Target, a DUF2249 domain-containing protein from Betaproteobacteria (possibly a single domain of it): MNATTIDRIVVPTVPREQRHATIFARFDALAVGGAFEILNDHDPMPLYFQFDQLRAGQFTWDYLQRGPEEFLVRIGRTRAGAAAGAVENCGDDSTSGCACSGT

Starting nanobody, numbered sequentially along the chain: QVQLVESGGGLVQPGGSLRLSCVASGFTVRSAFMNWFRQAPGKEREFVAGVLDNSDSTYYADSVKGRFTVSRDDAKNTVYLQMNSLKPEDTGVYYCKRGGTSSNPDLWGQGTQVTVSS

Folding the sequences together gives this model.
């Protein structure tokens, strides 16, 4: 045996400022049909809604473990054409596709 | 067989209120992430609010926080969006969405028009 290679990000080990970029870069590198996992110490609900804002129609979200201490989520990439109606251009005047909602 | 049907949109004056409904068929809303999106003319569809599966946890876009409330009625298999203190910039088509999983793809409703105008 070797350890089954799982494409997993252990979120608490990633500096807070880099978490968004690290996770979305991993997602964007997936082939259609591919997936990766995130392991977090809190329910990553805000991240789900960021995916829904930035990659709507392009991803799947499955809890593999849902607390109480560890949250393991599998994030998959679906076909790119399913992104019609995506919210990636929110805030056109702001020029960023990822931060259209105010804080 | 599996579908979402939105209703409750209409024309309303600034400061007014509307309640949108999203009735689901073919699956149980409590078992899914349920979200509201909106699309203004000439703009991209944007997230408005959502409620987690099997939970009362909710999340809102900053532009609607404090004015909109998402809720779920399990007995009616329906998700609601209560919209208060409406502004002209809230104008758009509002869509209900079931979040996708590896087993169940994203499902969108057809939308309901909300117009906030004097």
């Amino acid at each position: 045996m070797n350890a089954t290679t799982i494409d997993r990000i252990v979120v608490p080990t990633v500096p807070r400022e880099q978490r968004h970029a690290t996770i979305f870069a991993r997602f964007d590198a997936l082939a259609v049909g591919g997936a990766f996992e995130i392991l977090n110490d809190h329910d990553p609900m805000p991240l789900y809604f960021q995916f829904d804002q930035l990659r709507a129609g392009q991803f799947t979200w499955d809890y593999l473990q849902r607390g109480p201490e560890e949250f393991l989520v599998r994030i998959g990439r679906t076909r790119a054409g399913a992104a019609a109606g995506a919210v990636e251009n929110c805030g056109d005047d702001s020029t960023s596709g990822c931060a259209c909602s105010g804080t | 067989q599996v579908q979402l049907v939105e209703s409750g949109g209409g024309l309303v004056q600034p400061g007014g209120s509307l309640r949108l409904s999203c009735v689901a068929s073919g699956f149980t809303v409590r078992s899914a992430f349920m979200n509201w999106f909106r699309q203004a003319p000439g703009k991209e569809r944007e997230f408005v609010a959502g409620v987690l599966d099997n939970s009362d946890s909710t999340y809102y876009a900053d532009s609607v926080k404090g004015r909109f409330t998402v809720s779920r009625d399990d007995a009616k298999n329906t998700v609601y969006l209560q919209m208060n203190s409406l502004k002209p910039e809230d104008t758009g088509v509002y869509y209900c969405k079931r979040g996708g999983t590896s087993s169940n793809p994203d499902l969108w409703g057809q939308g309901t028009q909300v117009t906030v105008s004097s």

All structures and binding effects here came from computation, not measurement.

## Variant 1

Introduced glutamate in place of the binder's Ser31 (CDR1) and isoleucine in place of Ser102 (CDR3); predicted binding fell sharply. No reliable pose emerged. Ser31 had made no lasting contact, but Ser102 had hydrogen-bonded to target Asp62. Isoleucine has no hydroxyl to offer a carboxylate, a plausible cost, though neither edit was tested alone. The starting design remained the incumbent.

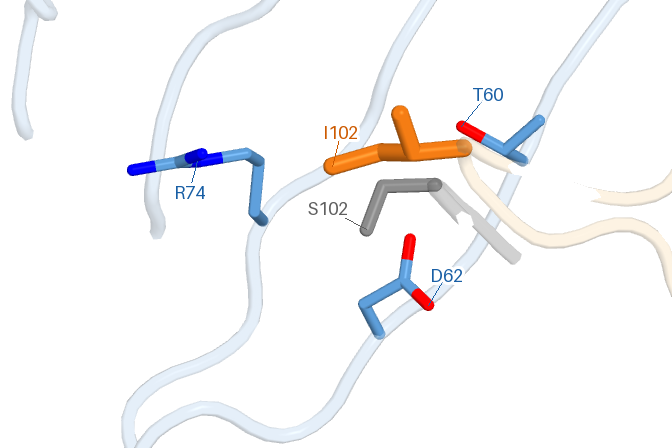
Isoleucine (orange) in place of the binder's Ser102 (gray), with target Thr60, Asp62 and Arg74 (blue). Here and below, any dashes link polar atoms that lie close in one sampled model; some don't hold up in repeat predictions, and the text doesn't count them.

## Variant 2

Tried valine in place of the binder's Asn35 (CDR1) and histidine in place of Gly100 (CDR3); modelled binding dropped. The complex could not be placed with confidence. Asn35 had hydrogen-bonded to target Tyr48 and Asp52, which valine's side chain cannot do. Gly100 had bonded backbone to backbone with target Trp61, a close approach that histidine may have hindered. Both edits were discarded.

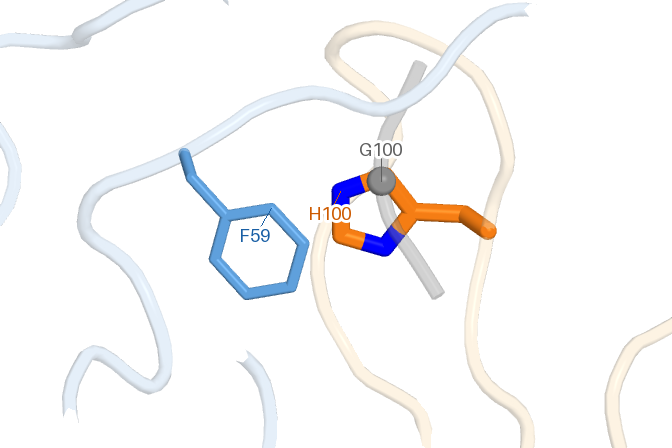
Histidine in place of the binder's Gly100, near target Phe59.

## Variant 3

Tryptophan in place of the binder's Phe33 (CDR1) was expected to weaken binding greatly. Phenylalanine had nestled among target Tyr48, Trp61 and Tyr63, whereas tryptophan gave no dependable pose. Its fused rings were probably too broad for this aromatic cluster. The incumbent stood.

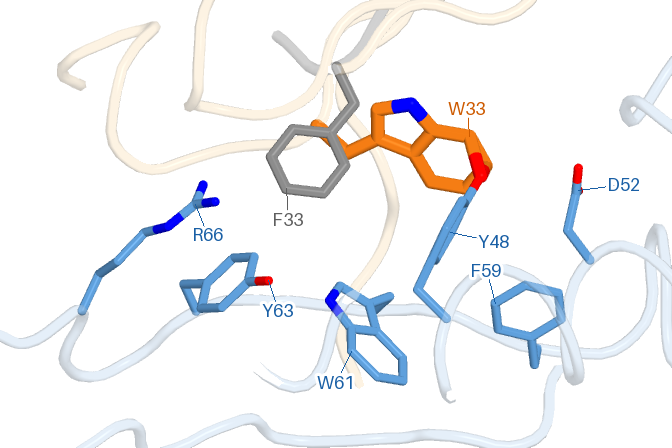
Tryptophan in place of the binder's Phe33, with target Tyr48, Trp61 and Tyr63.

## Variant 4

With methionine in place of the binder's Phe33 and tryptophan in place of Ser57 (CDR2), predicted binding became much tighter. The pose moved, and Met33 kept only target Tyr48 from the aromatic cluster. Where serine had grazed target Met45, Trp57 lay across Met45, Pro46 and Phe49 on a target helix. Covering that hydrophobic patch seemed the likelier source of the gain, although the edits were not separated. This variant became the incumbent.

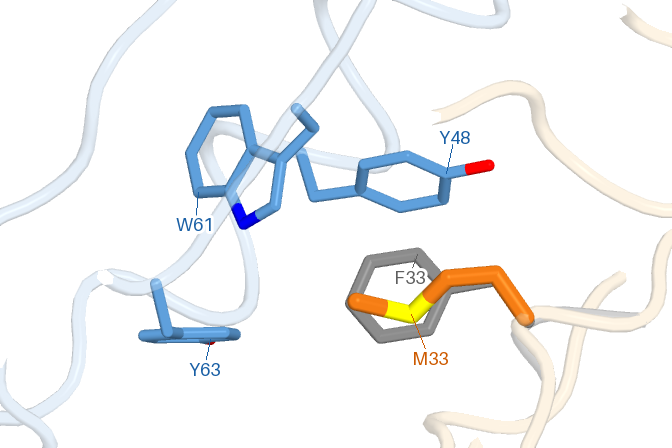
Methionine in place of the binder's Phe33, with target Tyr48, Trp61 and Tyr63, the old binder overlaid on the new pose.

## Variant 5

The predicted effect on affinity of glycine in place of the binder's Asn54 (CDR2) and tyrosine in place of Ser102 was detrimental. Position 54 gave up a faint contact with target Arg66. Tyr102 kept the backbone hydrogen bond to target Asp62 but lacked serine's side-chain bond. The binder also shifted, and its Trp57 came off target Pro46 and Phe49, so the cost may have spread beyond the edited sites. Neither edit was kept.

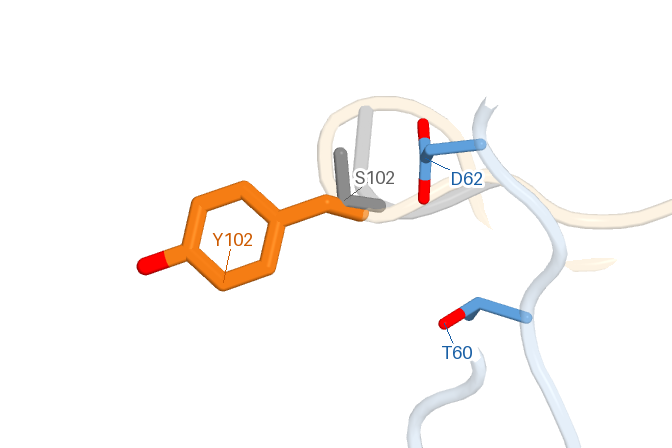
Tyrosine in place of the binder's Ser102, with target Thr60 and Asp62.

## Variant 6

Introduced isoleucine in place of the binder's Tyr59 (CDR2) and threonine in place of Gly99 (CDR3); the binder was predicted to bind far less readily. Tyr59 had rested against target Pro46 and Phe49 and hydrogen-bonded to Gln53, while Ile59 held no steady contact. Glycine had only skimmed target Tyr48; Thr99 hydrogen-bonded to it and pressed against both it and target Phe59. In the altered pose, binder Leu52 also reached Tyr48. These additions apparently could not offset the losses, and the incumbent stayed.

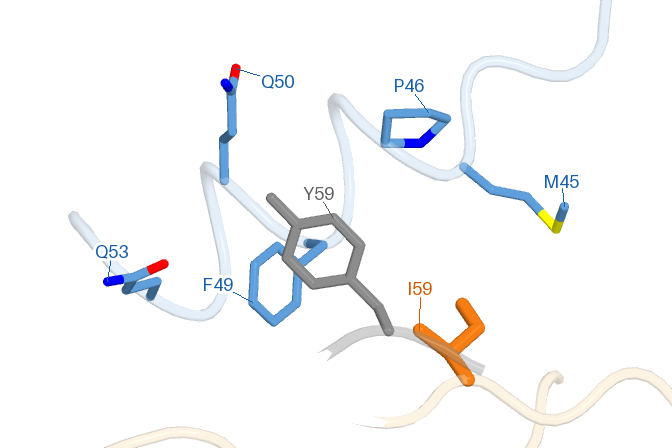
Isoleucine in place of the binder's Tyr59, with target Pro46, Phe49 and Gln53.

## Variant 7

Tried glutamine in place of the binder's Lys97 (CDR3); modelled binding dropped steeply. Lysine had formed a salt bridge with target Asp52, and without it no convincing pose was found. Glutamine is polar but neutral, so this lone edit suggested that the positive charge mattered. Lys97 was retained.

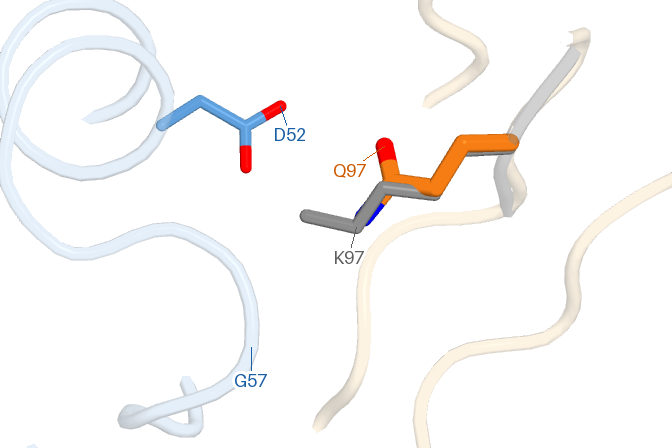
Glutamine in place of the binder's Lys97, overlaid on the earlier pose, with target Asp52 and Gly57.

## Variant 8

Aspartate in place of the binder's Asn35, with alanine in place of Gly50 (CDR2), was expected to weaken binding. Asparagine's hydrogen bonds to target Tyr48 and Asp52 gave way to a negative charge close to Asp52, and the pose changed. Ala50 leaned on target Phe49, which glycine had hardly reached, but repulsion between the carboxylates probably outweighed that. The pair was dropped.

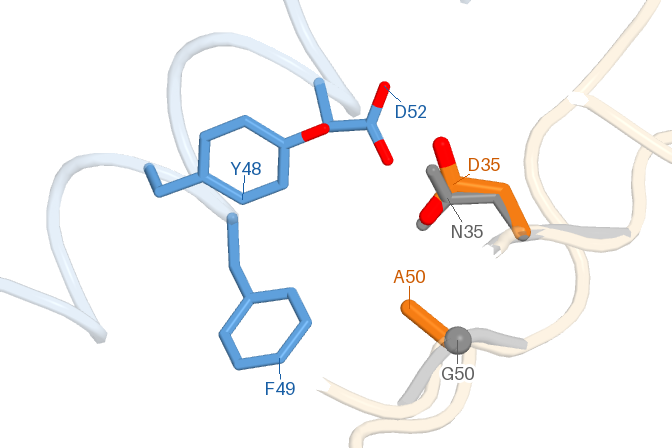
Aspartate and alanine in place of the binder's Asn35 and Gly50, with target Tyr48, Phe49 and Asp52, the old binder overlaid on the new pose.

## Variant 9

With arginine in place of the binder's Asn35 and proline in place of Gly100, predicted binding became much looser. No trustworthy pose remained. Arginine's charge could complement target Asp52, but it may have been too long for asparagine's site. Proline restricts the backbone and lacks an amide hydrogen, so it may have disrupted the pairing with target Trp61. Either could have been responsible, and the incumbent stood.

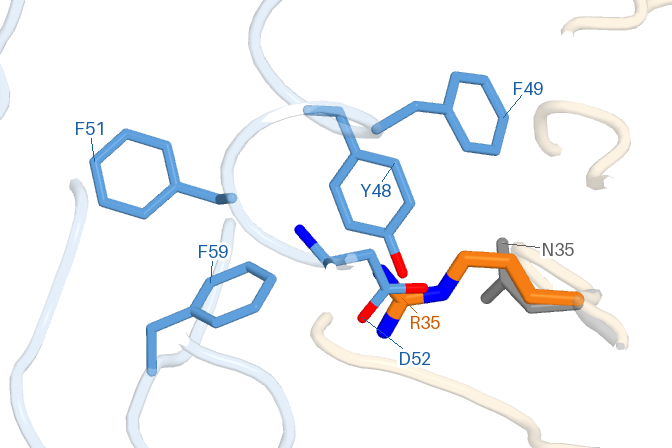
Arginine in place of the binder's Asn35, overlaid on the earlier pose, with target Tyr48, Phe49 and Asp52.

## Variant 10

The predicted effect on affinity of lysine in place of the binder's Leu52 (CDR2) was beneficial. Lysine preserved leucine's packing against target Met45 and Phe49, while adding a salt bridge to Asp43 and a hydrogen bond to Tyr63. These seemed to outweigh the like charge of nearby target Arg66. Lys52 was carried forward in the new incumbent.

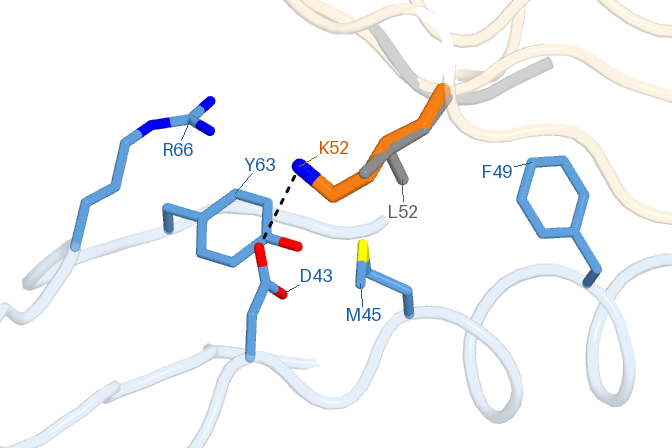
Lysine in place of the binder's Leu52, with target Asp43, Met45, Phe49, Tyr63 and Arg66.

## Variant 11

Introduced serine in place of the binder's Gly50 and alanine in place of Gly100; predicted binding fell sharply. Ser50 lost glycine's light touch on target Phe49. Ala100 kept the backbone bond to target Trp61 and met Thr60, and binder Met33 gained target Met45. However, binder Asn35 lost its bond to target Asp52, and binder Trp57 left target Pro46. Even small side chains may have unsettled the fit. Both glycines stayed.

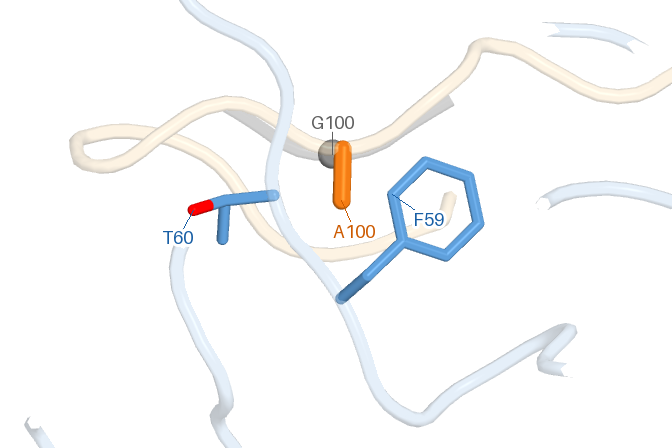
Alanine in place of the binder's Gly100, with target Phe59 and Thr60.

## Variant 12

Tried tyrosine in place of the binder's Met33 and alanine in place of Lys52; modelled binding rose. Methionine had touched only target Tyr48, whereas Tyr33 engaged Tyr48, Phe49, Trp61 and Tyr63 and hydrogen-bonded to Tyr63. Ala52 still contacted target Met45 and Phe49, giving up lysine's bonds to Asp43 and Tyr63 but also its charge beside Arg66. Binder Asp53, salt-bridged to Arg66, added a backbone hydrogen bond to it. Better aromatic packing and less repulsion may both have helped, and the pair entered the incumbent together.

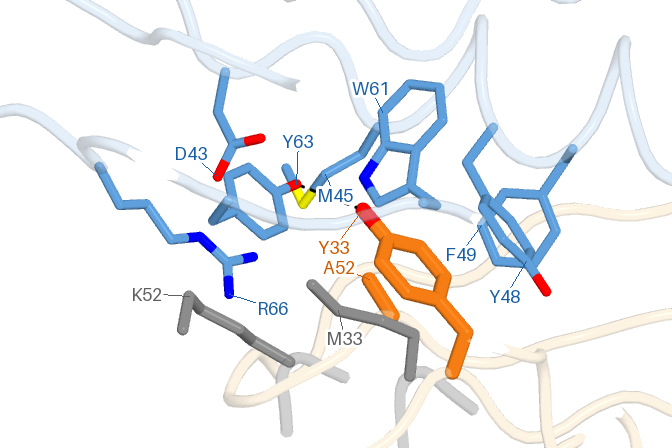
Tyrosine and alanine in place of the binder's Met33 and Lys52, with target Asp43, Met45, Tyr48, Phe49, Trp61, Tyr63 and Arg66.

## Variant 13

Tyrosine in place of the binder's Gly100 was expected to weaken binding greatly. The backbone bond to target Trp61 survived, and the ring found target Thr60 and Thr78, but the binder was displaced. The contacts alone did not explain the loss. Glycine's small size or backbone freedom may have been needed beside this target strand, and it was kept.

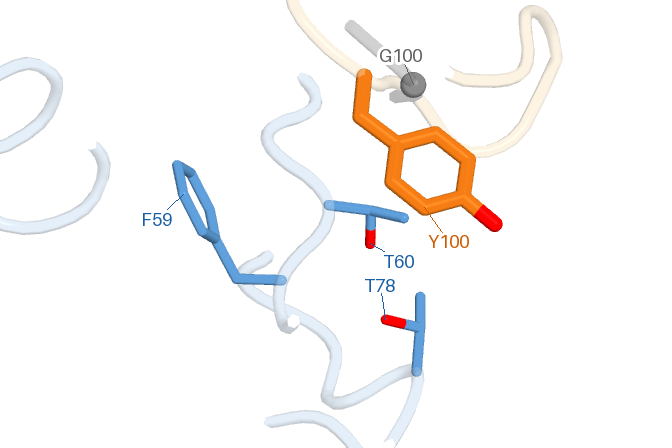
Tyrosine in place of the binder's Gly100, with target Phe59, Thr60 and Thr78.

## Variant 14

With leucine in place of the binder's Gly99 and serine in place of Gly100, predicted binding became much looser. Leu99 turned a glancing contact with target Tyr48 into packing against Tyr48 and Trp61. Ser100 kept the Trp61 bond and added one to the backbone of target Phe59. Binder Tyr33 gained target Met45, while binder Phe47 lost target Asp52. So large a decline was not evident from these contacts; loop strain was one possibility. The incumbent was unchanged.

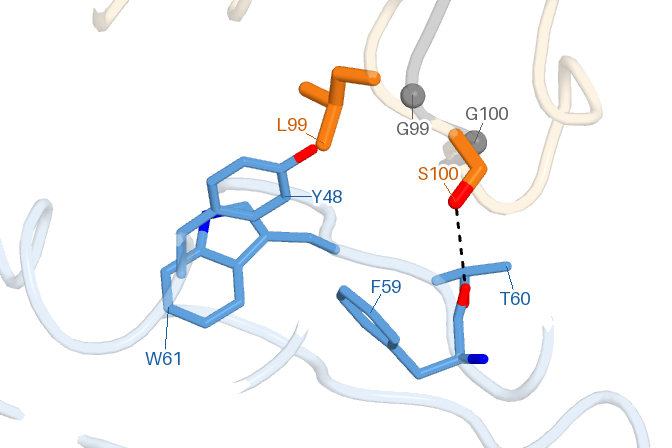
Leucine and serine in place of the binder's Gly99 and Gly100, with target Tyr48, Phe59, Thr60 and Trp61.

## Variant 15

The predicted effect on affinity of glycine in place of the binder's Asn54 and leucine in place of Tyr59 was detrimental. Position 54 again lost its slight contact with target Arg66. Leu59 stayed against target Phe49 but could not reproduce tyrosine's hydrogen bond to Gln53. Binder Asn35 also lost its bond to target Tyr48, and binder Phe47 its contact with target Asp52. The thinner hydrogen bonding probably contributed, and neither edit was adopted.

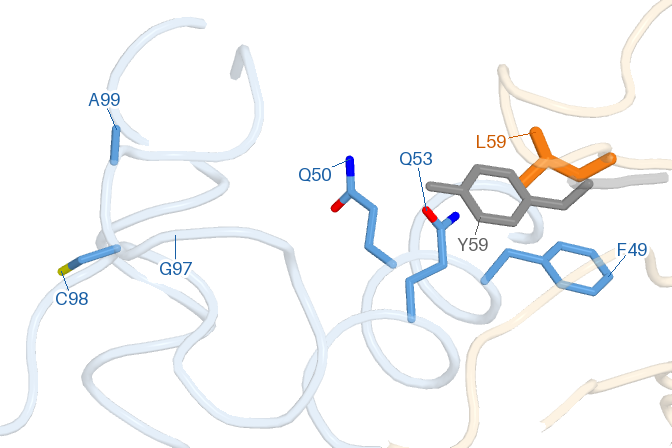
Leucine in place of the binder's Tyr59, with target Phe49, Gln50 and Gln53.

## Variant 16

Introduced glutamate in place of the binder's Tyr33; the binder was predicted to bind far less readily. No credible pose was obtained. The edit removed the ring and hydroxyl that had engaged the target's aromatic cluster, and a carboxylate there would probably be costly to bury. Tyr33 stayed.

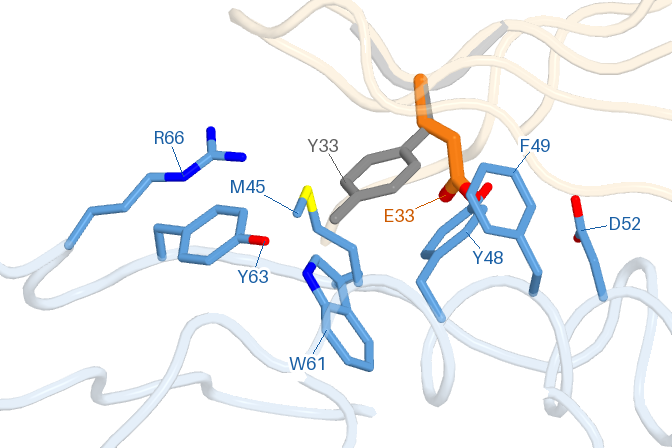
Glutamate in place of the binder's Tyr33, overlaid on the earlier pose, with target Tyr48, Phe49, Trp61 and Tyr63.

## Variant 17

Tried asparagine in place of the binder's Ala52 and aspartate in place of Lys97; modelled binding dropped steeply. The pose became uncertain. Asp97 replaced the salt-bridge partner of target Asp52 with a like charge, and since glutamine there had already been very costly, this may have sufficed. Asparagine may also have suited target Met45 and Phe49 less than alanine had. Both edits were discarded.

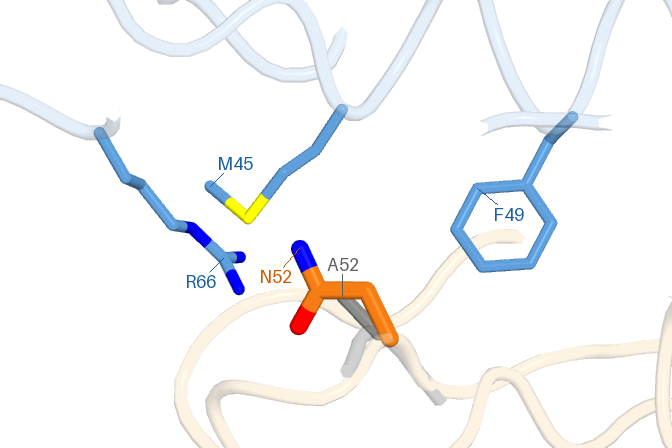
Asparagine in place of the binder's Ala52, overlaid on the earlier pose, with target Met45, Phe49 and Arg66.

## Final design

Variant 12 was the best overall, carrying Tyr33, Ala52 and Trp57. It had a confidently modelled interface and was predicted to bind far better than the starting nanobody.

Final sequence: QVQLVESGGGLVQPGGSLRLSCVASGFTVRSAYMNWFRQAPGKEREFVAGVADNSDWTYYADSVKGRFTVSRDDAKNTVYLQMNSLKPEDTGVYYCKRGGTSSNPDLWGQGTQVTVSS

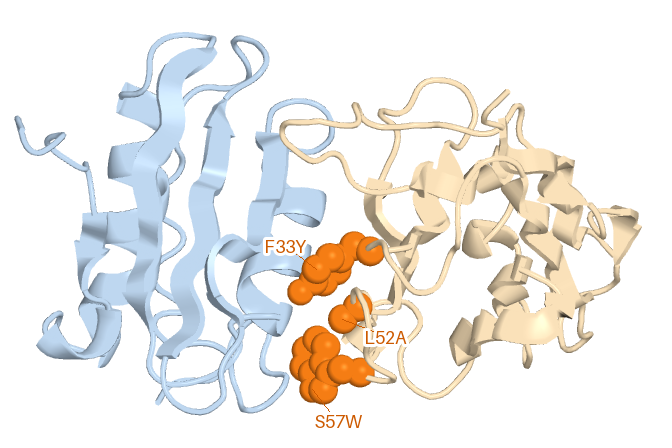
The final complex, with the target pale blue, the binder pale orange and side chains differing from the start as orange spheres.

## What the target wants

The predictions favored covering the target's hydrophobic helix face and neighboring aromatics. Tyrosine at binder position 33 fitted among target Tyr48, Phe49, Trp61 and Tyr63, where tryptophan and glutamate fared badly. Binder Trp57 covered target Met45, Pro46 and Phe49, and position 52 accommodated leucine, lysine or alanine against Met45 and Phe49. The binder's framework Phe37 and Phe47, never edited, extended the packing to target Asp52, Gln53 and Ala56.

Among polar contacts, the predictions favored a positive charge at binder position 97 and a neutral amide at 35, both serving target Asp52. Binder Tyr59 supplied a hydroxyl for target Gln53, Ser102 one for target Asp62, and Asp53 a negative charge for target Arg66. Of these, only Lys97 was tested alone.

The predictions argued against acidic residues near target Asp52 and against replacing the binder's glycines at 50, 99 and especially 100, which paired with the backbone of target Trp61. Every variant that added a side chain at those positions had weaker predicted binding, even when it made new contacts.